Designing a nanobody against a TfoX domain protein

The target is a TfoX N-terminal domain-containing protein from an unclassified Candidatus Gracilibacteria bacterium, with this sequence: MKNQFPAFLEYFYYDILRDEARFSVKKLFGEWGIFENDKIFAICHDGEIFFRKNKFLDQSQENQFFYFGKGKKVFLPYFRVDEDIFEDFELLEKYISASVENKI

The starting binder is this nanobody: QVKLQESGGGLVQPGESLTLSCAVSVRISSSWLLGWYRQAPGKQREMVASIGGDGYAEYLDSVKGRFTVSRDNTKNTVKLQMNSLKPEDTAIYYCNALDLADPDNNQYWGQGTQVTVSS

Structure prediction before any mutation:
């Protein structure tokens, strides 16, 4: 139900992406995964979007998504993206495609 | 190389139950998203259920309340309990897995198991 979405995820999914035939969201483990045609390309955490590793991202560890597993950091290959890309659809499409197509 | 093998399909009457099982050939962890998809003849494949590492499950609306997905990381298995089966549930059911930590974004699929609900 859309009332379960964090407000920023609702904005990103319904207002930025705007294509429910192409995109979907699924809850993973306290976070939300964002998919294009069943392939994950992003994680939403605390009002921030982390794109799956691609060549356009700042891949420094400070931008890398992690969670705590049994008291230790577990890093995933998802990196914080600057929200400025959301207002440039051509750039956003490049980021999405690169995250979905995926070879690093 | 990751392999998924489904089992538990068969022919049943409406209202009966089946349990599907999927064995994953490698250790699964909390970073794995596991799920079940189905495809009926002439239809597009659709997600039936998915389950994340924290045990949170999502379901196709038409199966909510009847189907339950579960996972056992110690046995590297994911299961789909299908209760109150209807003829509309007839399809090939596929196990699907995605490791969120996989740098190559590989998804894995089983070969499928047939579920047939007669009328």

The site spans the target's strands and loops. The nanobody's CDR1 and CDR2 loops meet the stretch from Lys27 to Gly30, along with Phe35 and Tyr67. Its CDR3 loop lies against the target's hydrophobic Leu28, Phe29, Phe35 and Ile40 and reaches Asp38, Arg52 and Val100. Residues are numbered sequentially along each chain, without an antibody numbering scheme.

Every structure and outcome here is a computer prediction, untested in the lab. Each round alters the running best and is compared with it.

Round 1. What does aspartate in place of Ser30, in the binder's CDR1, do?

Result: The predicted effect is strongly positive, and Asp30 enters the running best. Serine hydrogen bonds to the target's Tyr67, whereas aspartate holds that residue through its backbone. The binder's Leu98 also loses touch with the target's Ile40. These contacts do not explain so large a gain, and the new negative charge has no evident partner.

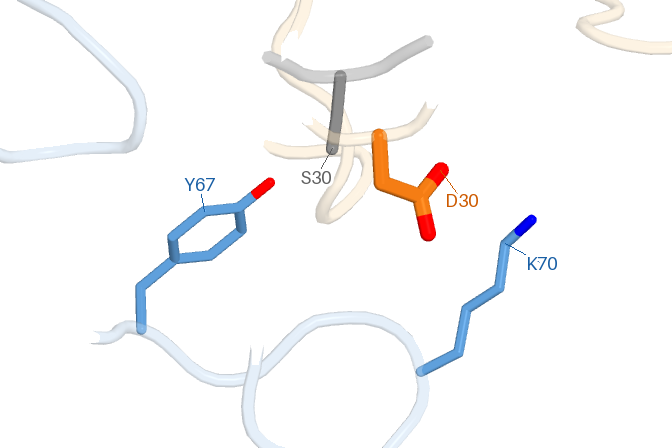
Aspartate in place of Ser30 near the target's Tyr67 and Lys70, with the old side chain gray, the new one orange and target residues blue. The close-ups each come from a single predicted structure, whose polar contacts are dashed; the discussion ignores those that don't recur across predictions.

Round 2. How does CDR3 take isoleucine in place of both Leu100 and Pro103?

Result: The modelled interface deteriorates sharply, and both changes are dropped. The binder's Ile100 keeps leucine's contacts with the target's Leu28, Phe29, Leu76 and Tyr78 and adds Ile40. Ile103 rests on the target's Pro77 but lacks proline's backbone bond with the target's Ile104. The binder shifts, and its Asp30 lets go of Tyr67. Either change could have disturbed the loop's shape.

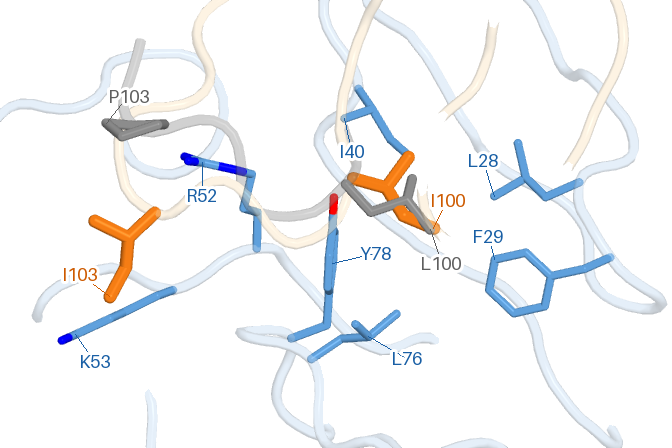
Isoleucine in place of Leu100 and Pro103, with target residues including Leu28, Phe29, Ile40, Arg52 and Leu76.

Round 3. What about valine in place of Gly52, in CDR2?

Result: The design underperforms in silico, so glycine stays. Glycine only grazes the target's Phe29, while valine presses against it. Elsewhere, the binder's Leu33, Leu100 and Pro103 lose contacts with the target's Lys26, Leu28 and Ile104, respectively. The extra bulk may disturb how the neighboring loops sit.

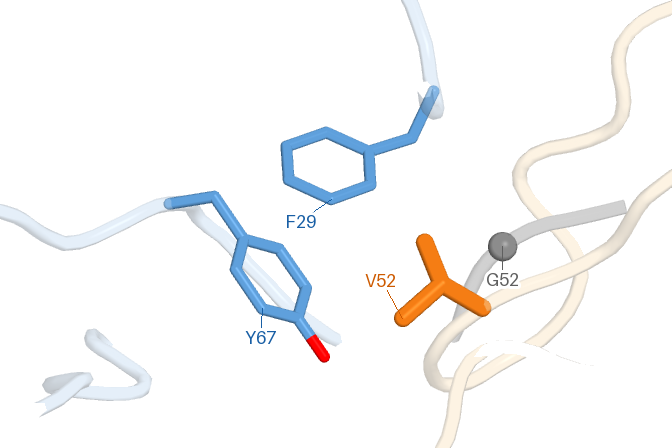
Valine in place of Gly52, with the target's Phe29 and Tyr67.

Round 4. What happens with valine in place of Leu33, in CDR1?

Result: Predicted affinity is about level, and the running best keeps leucine. The shorter side chain still touches the target's Leu28 but trades Lys26 for Phe29, and the binder's Ser50 gains a hydrogen bond to the Leu28 backbone. In this setting, the exchange seems to be an even one.

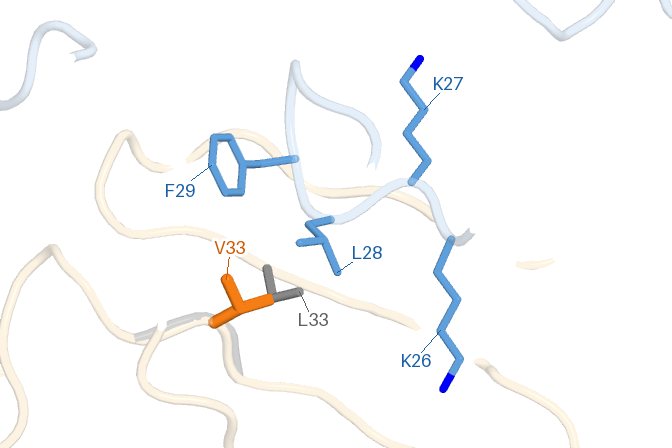
Valine in place of Leu33, beside the target's Lys26, Lys27, Leu28 and Phe29.

Round 5. How does aspartate in place of Pro103 fare in CDR3?

Result: It is predicted to weaken binding greatly and is set aside. With proline, the backbone here bonds to the target's Arg52 and Ile104; with aspartate, it bonds to the target's Asn102 instead. The binder's Asn105 also loses its bonds to the target's Lys39 and Val100. Proline's ring restricts the backbone, so it probably holds this turn in position.

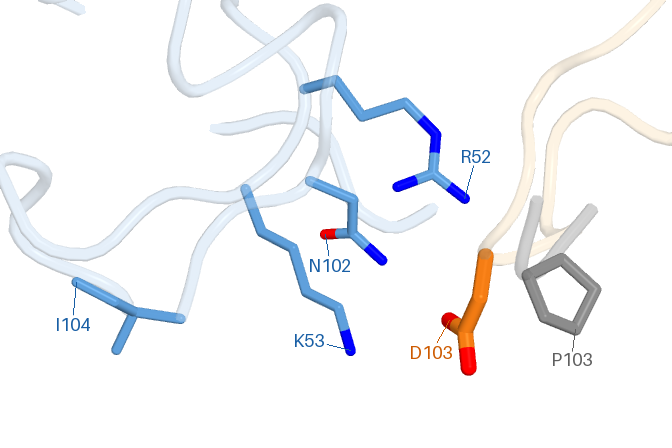
Aspartate in place of Pro103, with the target's Arg52, Lys53, Asn102 and Ile104.

Round 6. And alanine in place of Asn106, further along CDR3?

Result: Predicted affinity falls steeply, so asparagine remains. Its amide hydrogen bonds to the target's Lys39, which alanine's methyl group cannot do. Backbone bonds from the binder's Pro103 to the target's Ile104 and from Asn105 to Lys39 vanish too, suggesting that a polar link here steadies the loop.

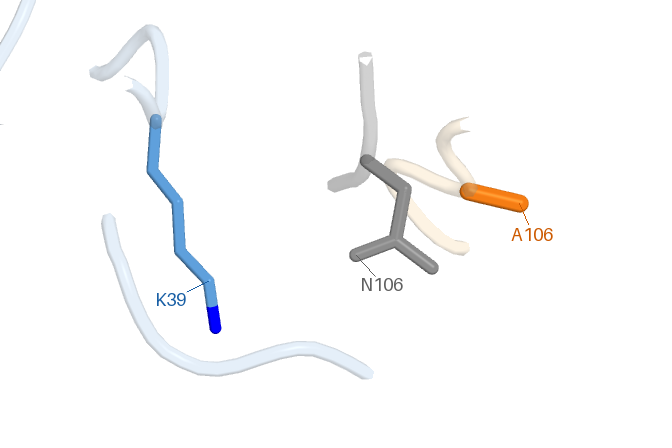
Alanine in place of Asn106, with the target's Lys39.

Round 7. What comes of asparagine in place of Asp54 in CDR2, together with glycine in place of Asn105 in CDR3?

Result: The predicted effect is negative, and the pair is not kept. The binder's Asn54 stays against the target's Phe29 but leaves Tyr67. Asn105 had touched the target's Lys39 and Arg52, with its side chain bonding to the backbones of Ile40 and Val100. Glycine makes just a backbone bond with Ile40. That loss is a plausible cause, though this round cannot separate the changes.

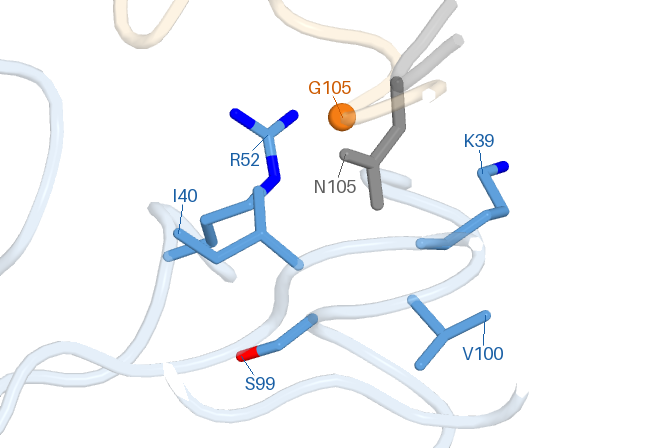
Glycine in place of Asn105, with the target's Lys39, Ile40, Arg52, Ser99 and Val100.

Round 8. What follows from aspartate in place of Ser31 in CDR1 and phenylalanine in place of Asn105?

Result: The modelled interface deteriorates, leaving the running best as it is. Serine brushes the target's Phe29, Tyr67 and Leu76, while aspartate finds no lasting partner. Phenylalanine gives up asparagine's hydrogen bonds and settles among the target's Leu28, Ile40, Leu76 and Tyr78 as the binder moves. The new hydrophobic contacts apparently fail to make up for what the pair costs.

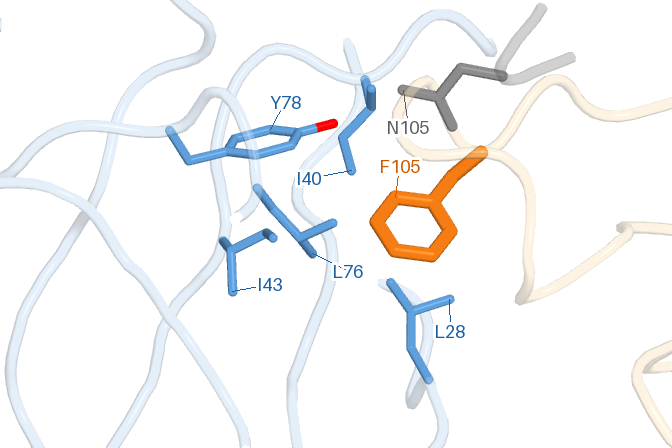
Phenylalanine in place of Asn105 among the target's Leu28, Ile40, Leu76 and Tyr78, with the old binder overlaid on the new pose.

Round 9. How about glutamate in place of Leu100 and arginine in place of Asn105?

Result: This design underperforms badly in silico and is discarded. The binder's Glu100 still touches the target's Leu28 and Phe29, bonding to the latter's backbone, but loses Leu76 and Tyr78. Arg105 abandons asparagine's contacts for the target's Leu28 and Ile40 and a salt bridge with Glu31, and the binder shifts. Charged side chains may sit poorly on this hydrophobic patch, though neither is tested alone.

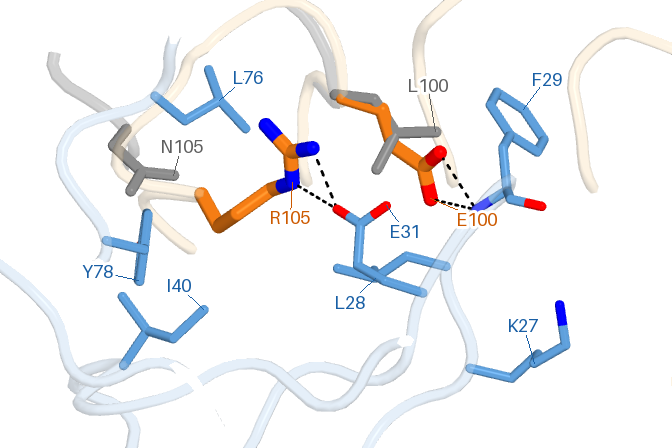
Arginine in place of Asn105 and glutamate in place of Leu100 near the target's Leu28, Phe29, Glu31 and Ile40, with the old binder overlaid on the new pose.

Round 10. What do asparagine in place of Asp54 and aspartate in place of Glu58 do in CDR2?

Result: Together they are predicted to strengthen binding, and both join the running best. The binder's Asn54 stays against the target's Tyr67 and now hydrogen bonds to the Phe29 backbone. The shorter Asp58 touches the target's Lys27 without glutamate's salt bridge. A neutral amide may suit the aromatic surroundings of position 54 better than a charge, but the credit belongs to the pair.

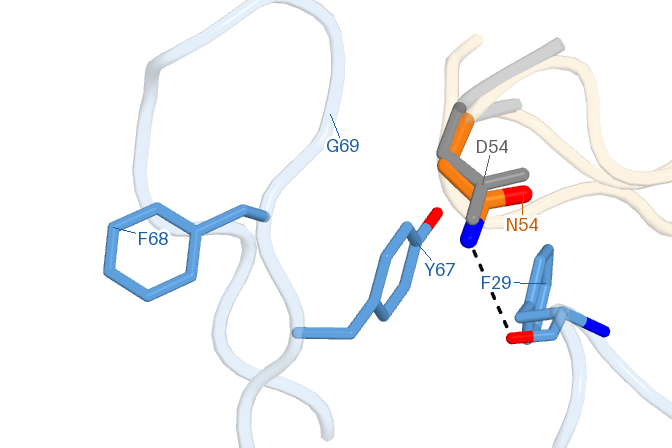
Asparagine in place of Asp54, with the target's Phe29, Tyr67, Phe68 and Gly69.

Round 11. What is the effect of tyrosine in place of Trp32 in CDR1, with glutamate in place of Asn106?

Result: The predicted effect is roughly neutral, and neither change is adopted. Tryptophan has no stable hold on the target, and tyrosine only skims its Phe29. Glutamate turns the hydrogen bond with the target's Lys39 into a salt bridge, while the binder's Asp104 loses its backbone bond to that lysine. Given the alanine result, position 106 seems to need a partner for Lys39, charged or not.

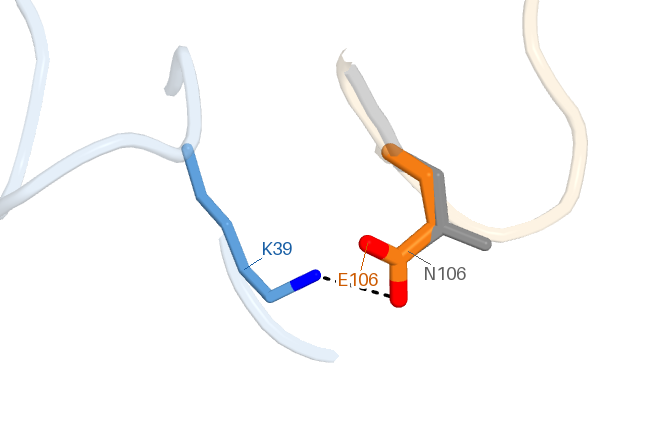
Glutamate in place of Asn106, with the target's Lys39.

Round 12. How does valine in place of Gln107 do at the end of CDR3?

Result: Predicted affinity falls, and glutamine is retained. Glutamine hydrogen bonds to the backbone of the target's Asp38, whereas valine can only lean on that residue. The binder's Asp104 and Asn106 also release the target's Lys39, and Leu98 leaves the target's Phe35. The glutamine probably pins down this end of the loop.

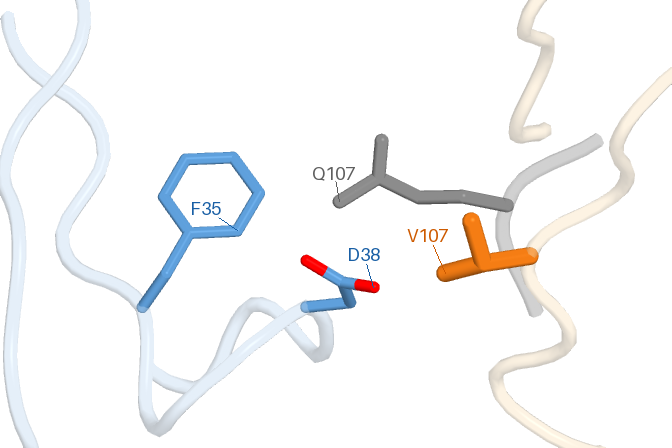
Valine in place of Gln107, with the target's Phe35 and Asp38.

Round 13. What does valine in place of Gly52 do now that CDR2 carries Asn54 and Asp58?

Result: The predicted effect is strongly negative, and glycine stays. Valine contacts the target's Leu28 and Phe29, where glycine hardly reaches Phe29. However, the binder's Asn54 comes off the target's Tyr67, and Tyr56 comes off the target's Gly30. As in round 3, adding a side chain here appears to crowd out other contacts.

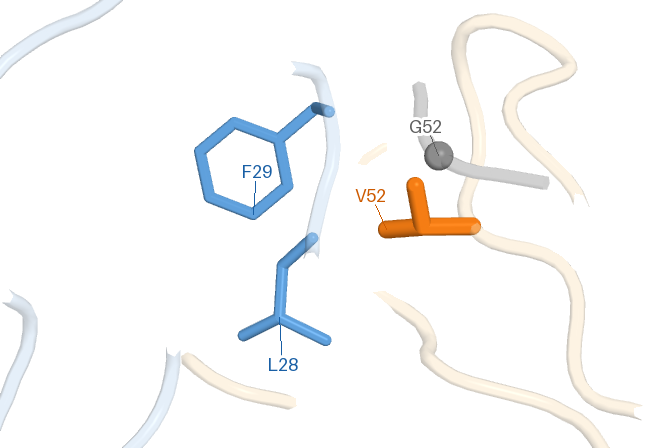
Valine in place of Gly52, with the target's Leu28 and Phe29.

Round 14. What about alanine in place of Asn105, on its own?

Result: The modelled interface deteriorates severely, so the change is dropped. Alanine still touches the target's Arg52, but the hydrogen bonds to its Lys39, Ile40 and Val100 are gone. The binder's Ala101, Pro103 and Asp104 lose contacts with the target's Pro77, Ile104 and Lys103. This isolates Asn105, whose amide likely anchors the loop, a reading that also fits the glycine, phenylalanine and arginine designs.

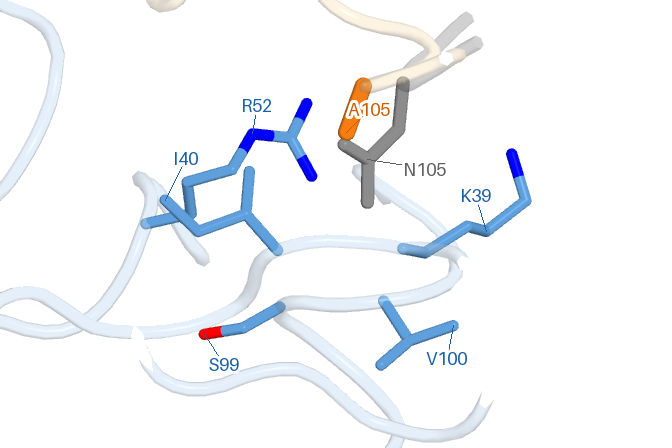
Alanine in place of Asn105, with the target's Lys39, Ile40, Arg52, Ser99 and Val100.

Round 15. How does valine in place of Leu33 fare alongside Asn54 and Asp58?

Result: It outperforms the running best in silico and is carried forward. Valine again keeps the target's Leu28 and swaps Lys26 for Phe29. This time the binder's Asp58 gains hydrogen bonds to the backbones of the target's Phe29 and Gly30, and Leu98 regains the target's Ile40. The smaller side chain may let the altered CDR2 settle closer, which would explain why it made no difference in round 4.

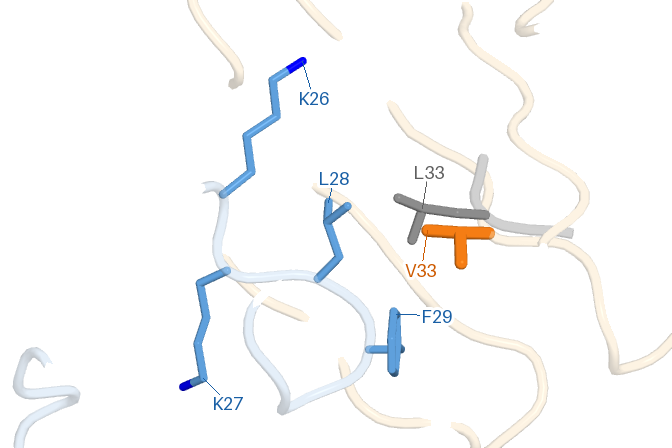
Valine in place of Leu33, with the target's Lys26, Lys27, Leu28 and Phe29.

Round 16. What happens with serine in place of Tyr56, in CDR2?

Result: Predicted affinity hardly moves, and tyrosine stays. Serine keeps contact with the target's Phe29 but not Gly30. The binder's Ser50 picks up the target's Leu28, while Tyr37 loses its bond to the target's Lys26. The aromatic ring seems dispensable here.

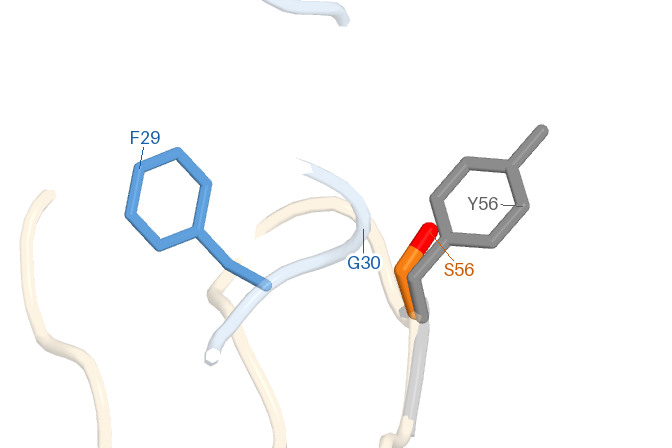
Serine in place of Tyr56, with the target's Phe29 and Gly30.

The overall best is the design from round 15, carrying Asp30, Val33, Asn54 and Asp58. It far outperforms the start in silico, and its interface is predicted with confidence. Its sequence is: QVKLQESGGGLVQPGESLTLSCAVSVRISDSWVLGWYRQAPGKQREMVASIGGNGYADYLDSVKGRFTVSRDNTKNTVKLQMNSLKPEDTAIYYCNALDLADPDNNQYWGQGTQVTVSS

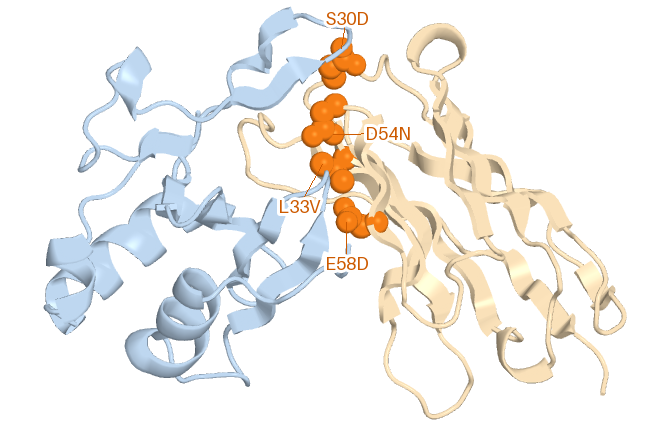
The whole final complex, with the target pale blue, the binder pale orange and the side chains that differ from the start as orange spheres.

So what does this target want from a binder? The predictions favor moderately sized hydrophobic side chains over its Leu28, Phe29, Phe35, Ile40 and Leu76, supplied by the binder's Val33, Leu98 and Leu100. Around the target's Phe29, Gly30 and Tyr67, they favor short polar residues: aspartate at binder position 30, and asparagine at 54 paired with aspartate at 58. Position 52 does better as glycine, while 32 and 56 appear more tolerant.

In CDR3, the predictions favor proline at 103, asparagine at 105 to bond with the target's backbone, a partner for the target's Lys39 at 106, and glutamine at 107 to reach the backbone of its Asp38. They argue against adding bulk at 52, replacing the proline, or trading these hydrogen bonds for hydrophobic contact.